How does a nanobody grip a patch of helices where oily side chains lie among charged and polar ones? It has to cover the nonpolar surface while leaving the polar groups with water or a suitable partner. The target here is Spy1535, an uncharacterized protein from Streptococcus pyogenes serotype M6. All structures and binding effects in this series of variants are computed, and only experiments could confirm them.

Target sequence: MTTEYIGEIVISPRVLEVITGIATTQVEGVHSLHNKKMADSFNKASLGKGVYLQTEEDGSVTADIYVYLQYGVKVPTVSMNIQKTVKSAVYDMAEVPISAVNIHVEGIVAEKTPKPDLKSLFDEDFLDD

Starting nanobody and first lead: QVQLVESGGGLVQAGGSLRLSCAASGFTTDFIIFAWFRRAPGKEREFVAAIIWIGSGAFYTDSVKGRFTISRDHAKNTVSLQMNSLRPEDTAVYYCAAIAVYEEDSSFETYWGQGTRVTVSA

The two are predicted to dock like this:
């Protein structure tokens, strides 16, 4: 690992996407993230399974998060909890303010569908076992 | 060449503590998220905790909140998992994992350690 520098630290947008994805999946009522971007797989490094960040001209960040929610949840409540959790996590961990978090609910999963975990974020070697 | 090497596993009675360590080497970026996963016998690998290498704060799965603490030591290039109030259901092989982000080519790579066994007896 390289030596940490004193001064301004620039955090990679991909790191912010990972943080955002982890934070989203920890919210009660979230089943999974859903990849909405192009079928093109050239950018598998991103949590591109449903998290997209855009940097505004003033340096603030907006996030678009695509999710499946668990059966029986109140969509507005879960969506608001995602917004709060993501904004807090990204600011606390990376000192990046997120000006808007847009939640796109792609669907509600059946009660018996197993909840996936965060392993897809780390999964290239995981699948090969 | 990136390597993640876990240590600190063993046998402990319920209610006891263990500290796992993950020695990290060979990374050429500081943009890394480290995590611990575990695999219990007959079960799928599950997320335990994650920490950003540069920055602050951590994530935990609900079943370990308040009992486990993930930490990092930049001087020693290690990530640790302090496990307190252990329960038999914490019995698993624990894996260190990392996502490293490489800005030059907009890529990342994932890395896994070989695991360290933790057994919690009743």

Numbering runs sequentially along each chain, without an antibody scheme. Mutations are always in the binder, whose three recognition loops are called CDRs.

Should I expect I33V to boost binding?

Result: No, expect a steep decline. In CDR1, binder I33 rests against target V15 and V18. Valine is a carbon shorter, and with it the nanobody has no reliable placement, perhaps because this version of the interface needs the extra reach.

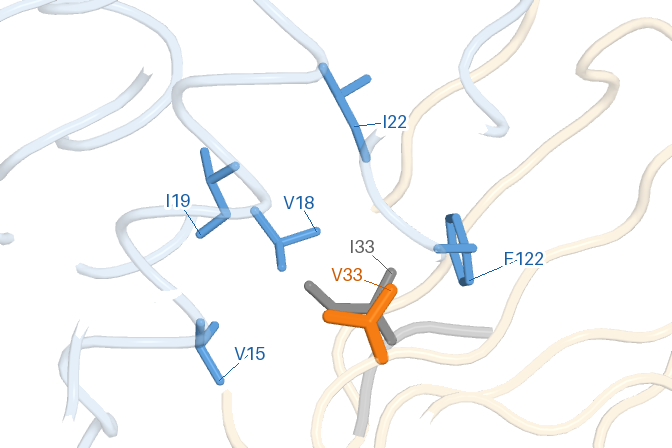
I33V beside target V15, V18, I19, I22 and F122, with the old side chain gray, the new one orange and target residues blue. Each close-up shows one of several predicted models, with close polar atoms joined by dashes; the text goes by what most predictions agree on, which may be fewer bonds.

Does E103P undermine what the current lead does well?

Result: Yes, it is predicted to undermine it badly. Binder E103 in CDR3 hydrogen-bonds to target S12, whereas the proline design cannot be positioned with confidence. Proline cannot make that bond and also restricts the backbone, and either could matter.

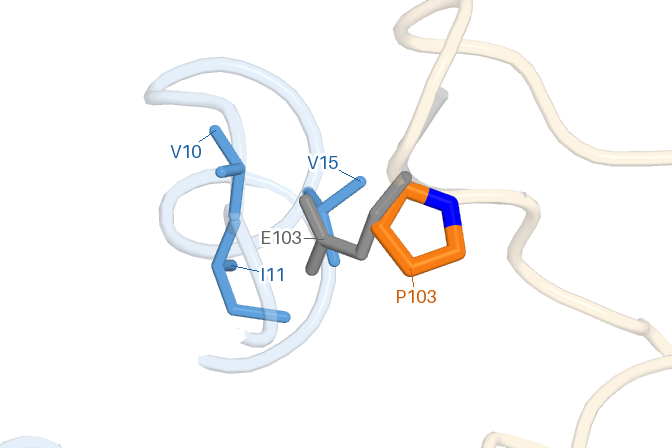
E103P near target V10, I11 and V15, with the old binder overlaid on the new pose.

Suppose F108Y were introduced. What would happen to binding?

Result: Probably little change, and the starting design remains the current lead. Binder F108 in CDR3 has no consistent partner. Tyrosine touches target S46 and K49 and hydrogen-bonds to the backbone of G48 and K49. However, the nanobody shifts and its F37 leaves target L118 and K119, so gains may cancel losses.

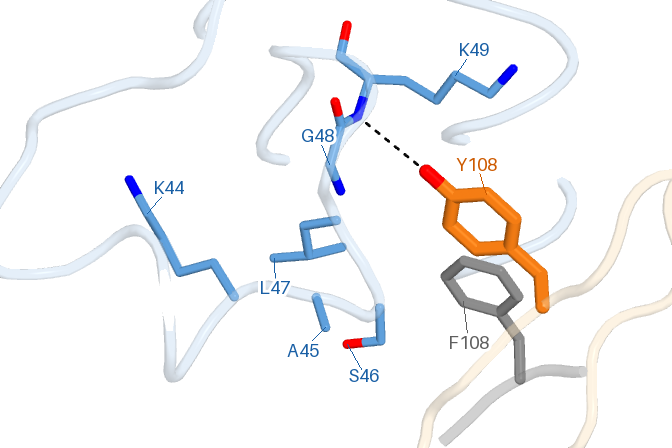
F108Y beside the target stretch from K44 to K49.

Can S56L, F59T and F108E together be regarded as beneficial?

Result: No, the combination is predicted to be detrimental. In CDR2, binder F59 spans target I19, I22, A23, Q26, A89 and M93, while threonine reaches only M93. Binder L56 trades serine's hydrogen bond to the target D92 backbone for contact with I9 and E95, and binder E108 forms a salt bridge with target R14 in a shifted pose. Losing the broad aromatic cover is a plausible cause, but no mutation is tested alone.

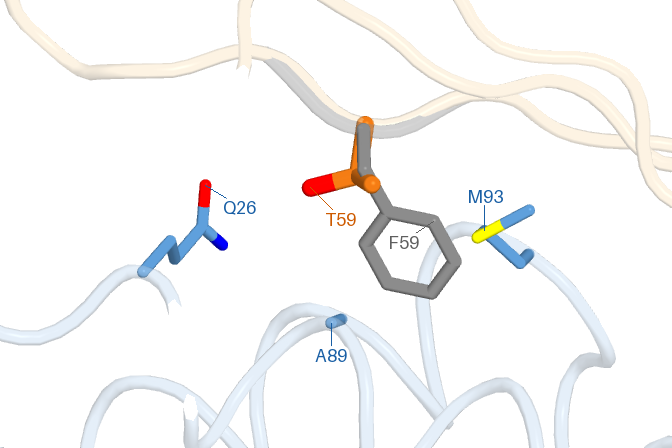
F59T near target Q26, A89 and M93, with the old binder overlaid on the new pose.

Should I expect F108W to boost binding?

Result: No, expect no real change. Unlike phenylalanine, the larger tryptophan reaches target R14, V18, L47 and K49. Yet the pose moves, separating binder F31 from target V15 and binder A35 from target F122, which may offset the new packing.

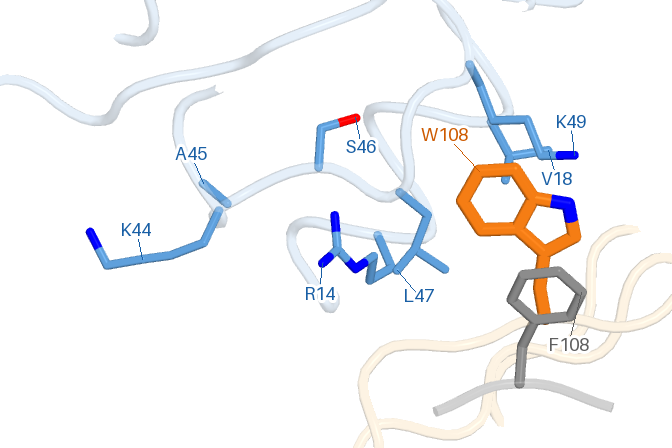
F108W among target residues including R14, V18, L47 and K49.

Does W53L undermine the current lead?

Result: Yes, predicted binding falls sharply. Binder W53 in CDR2 lies against target M1, and leucine leaves no trustworthy pose. That modest contact hardly explains so large a loss, though the ring might also support its own loop.

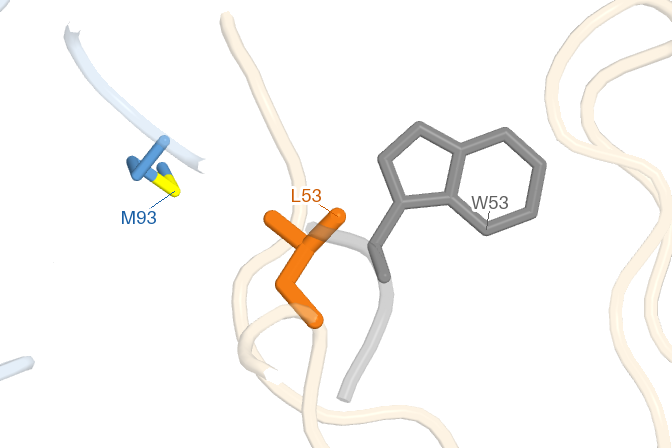
W53L near target M93, with the old binder overlaid on the new pose.

Suppose E103N were introduced. What would happen to binding?

Result: It would probably weaken. Binder N103 loses glutamate's hydrogen bond to target S12, and the pose shifts, drawing binder F31 away from target S12 and V15. As with proline, the loss suggests that glutamate's length or charge matters here.

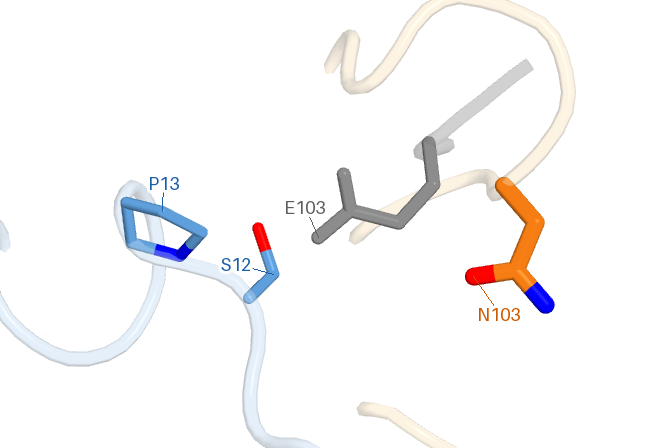
E103N beside target S12 and P13.

Can F34L be regarded as beneficial for engaging the target?

Result: No, it is predicted to be strongly detrimental. Binder F34 in CDR1 makes no lasting target contact, yet the leucine design has no dependable placement. The contacts do not explain this, although the ring may brace the nanobody internally. The starting design is still the current lead.

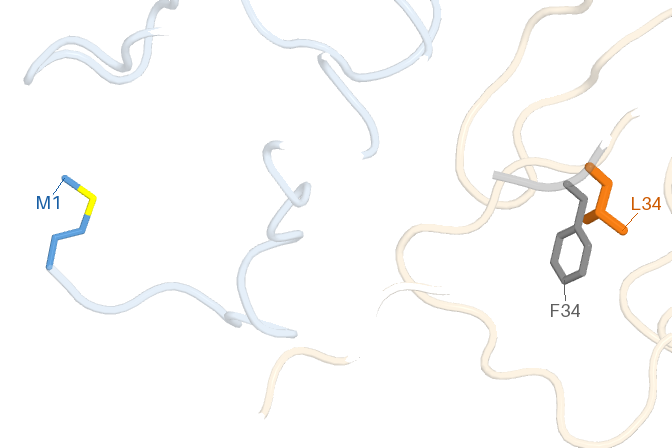
F34L shown with target M1.

Should I expect I52L, A100V and F108S together to boost binding?

Result: Yes, a boost is likely, and this design becomes the current lead. Binder I52 in CDR2 touches target V15 and M93. Leucine, which branches farther from the backbone, adds I19 and A94 and may fit this nonpolar patch better. Binder S108 gains a hydrogen bond to target R14, while binder position 100 still has no steady partner. The pose shifts, bringing binder F47 onto target I22 and taking binder F37 off target K119 and F122. The gain cannot be assigned to any one mutation.

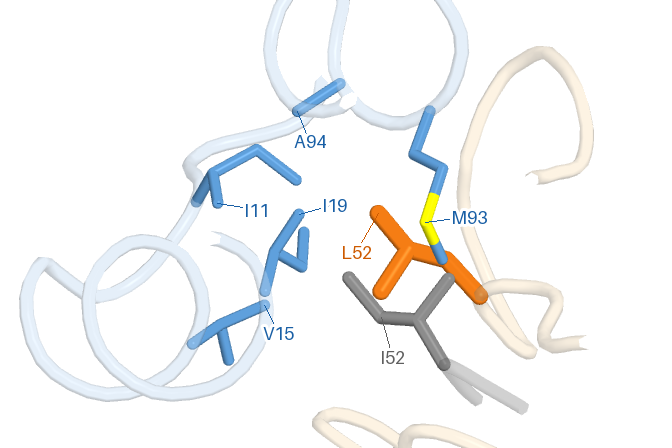
I52L among target I11, V15, I19, M93 and A94.

Does I33V, made in this new background, undermine the current lead?

Result: No, it builds on it with a slight predicted gain and is carried forward. Binder V33 keeps target V18 but releases V15, while binder S106 gains a hydrogen bond to the target A45 backbone. The same mutation is very damaging in the starting design, so its effect appears to depend on the surrounding residues and pose.

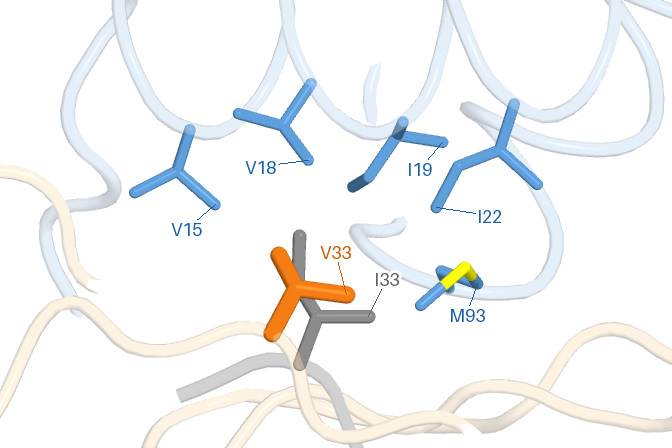
I33V beside target V15, V18, I19, I22 and M93.

Suppose F31D were introduced. What would happen to binding?

Result: Probably little change at all, so it is not kept. Binder F31 in CDR1 touches target S12 and V15, and aspartate retains only V15. Tolerance of such a different side chain suggests that the ring contributes little here.

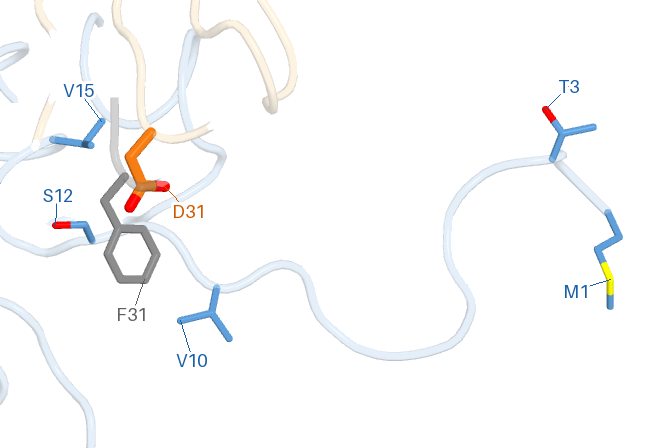
F31D near target M1, T3, V10, S12 and V15.

Can F31N be regarded as beneficial?

Result: No, it is predicted to be inconsequential, and the current lead stands. Asparagine likewise keeps target V15 and loses S12, this time with a shift in pose. Neutral and acidic replacements fare alike, so charge seems unimportant at this position.

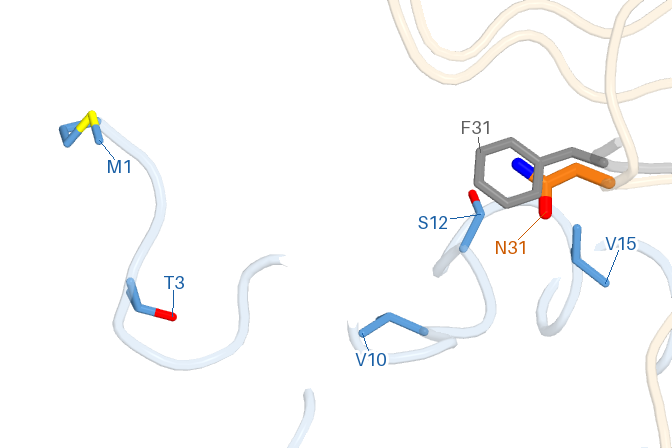
F31N near target M1, T3, V10, S12 and V15.

Should I expect S108Y to boost binding?

Result: No, expect about the same, so serine stays. In the current lead, binder S108 touches target L47 and hydrogen-bonds to K49. Tyrosine lies against both without that bond, apparently an even exchange.

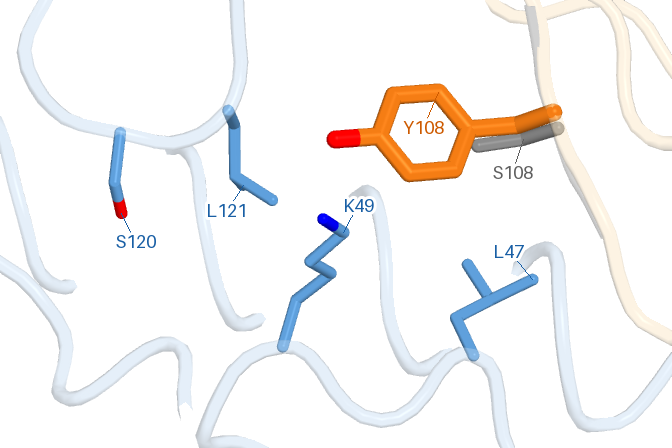
S108Y beside target L47, K49, S120 and L121.

Does S106D undermine what the current lead does well?

Result: Yes, the predicted damage is severe. Binder S106 in CDR3 hydrogen-bonds to the target A45 backbone, whereas aspartate forms salt bridges with target R14 and K49. These look attractive, but the nanobody moves, parting binder V33 from target V18 and binder F47 from target I22. The charge pairing may come at the expense of nonpolar packing.

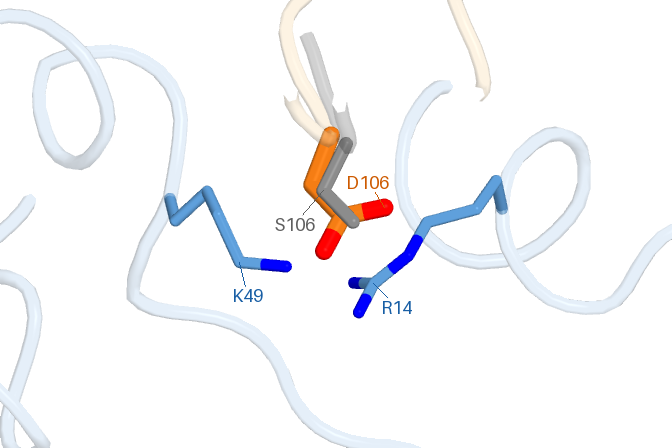
S106D near target R14 and K49, with the old binder overlaid on the new pose.

Suppose T110M were introduced. What would happen to binding?

Result: It would likely improve slightly, and this design becomes the current lead. Binder T110 in CDR3 only grazes target F122 and D123. Methionine settles against target L118, K119 and F122, and its backbone hydrogen-bonds to K119 and D123. A long, flexible, nonpolar side chain plausibly suits this helix better than short, polar threonine.

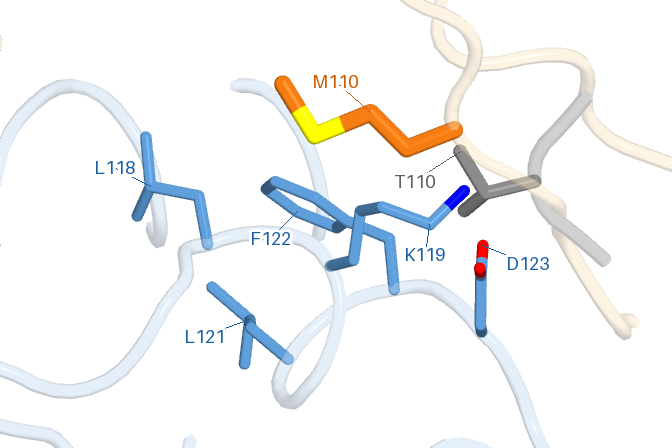
T110M among target L118, K119, L121, F122 and D123.

Can F31D be regarded as beneficial in this background?

Result: No, it is again predicted to be inconsequential and is left out. Binder F31 now only brushes target V15. Aspartate makes fuller contact there, but binder S56 loses its hydrogen bond to target E95, possibly evening things out.

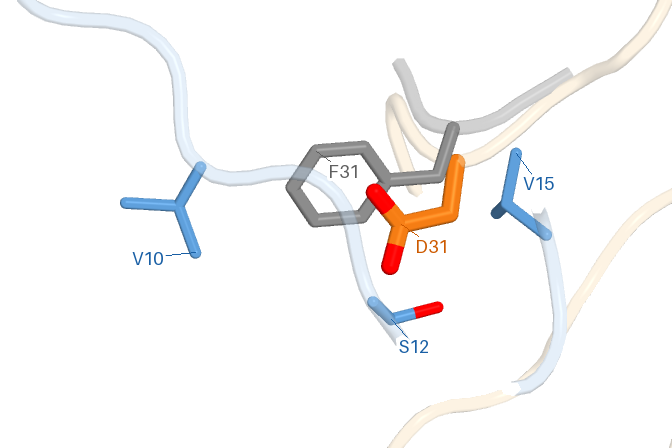
F31D beside target V10, S12 and V15.

Should I expect A58G to boost binding?

Result: No, expect no appreciable change, so alanine stays. Either residue at this CDR2 position only skims target D92 and M93. The pose shifts, with binder F37 gaining target F122 and binder S108 losing its bonds to target R14 and F122. The methyl group appears dispensable.

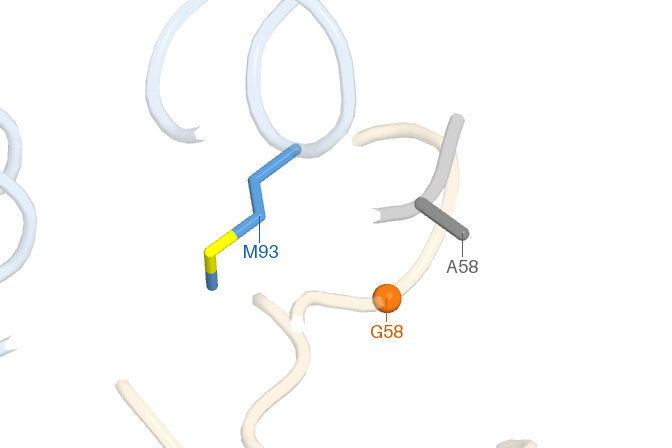
A58G beside target M93.

The best design overall carries I33V, I52L, A100V, F108S and T110M. It is predicted to bind far better than the start, and its interface is modelled with confidence.

Final sequence: QVQLVESGGGLVQAGGSLRLSCAASGFTTDFIVFAWFRRAPGKEREFVAAILWIGSGAFYTDSVKGRFTISRDHAKNTVSLQMNSLRPEDTAVYYCAAIVVYEEDSSSEMYWGQGTRVTVSA

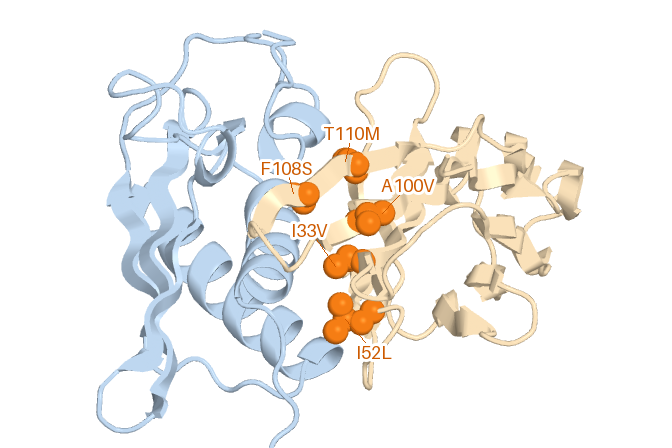
The final complex, with the target pale blue, the binder pale orange and side chains that differ from the start as orange spheres.

What, then, does this target want from a binder?

The predictions favor nonpolar cover over its helices. Binder V33, F47, L52, I99 and V101 cover target V15, V18, I19 and I22, while binder A50, L52 and the aromatic F59 gather around target M93. A long nonpolar side chain at binder position 110, accompanied by F37 and W112, engages the target helix bearing L118, K119 and F122. Small hydroxyl-bearing residues supply hydrogen bonds, from binder S56, T61 and S108 to target E95, Q26 and R14 respectively.

Binder positions 31, 58 and 108 tolerate the single changes tried, with no clear gain. The predictions argue against shrinking binder F34 or W53 to leucine, replacing E103 with proline or asparagine, putting aspartate at 106 and, less certainly, removing the F59 ring. They favor judging each mutation in its own background, since a new salt bridge or a larger ring can cost packing elsewhere.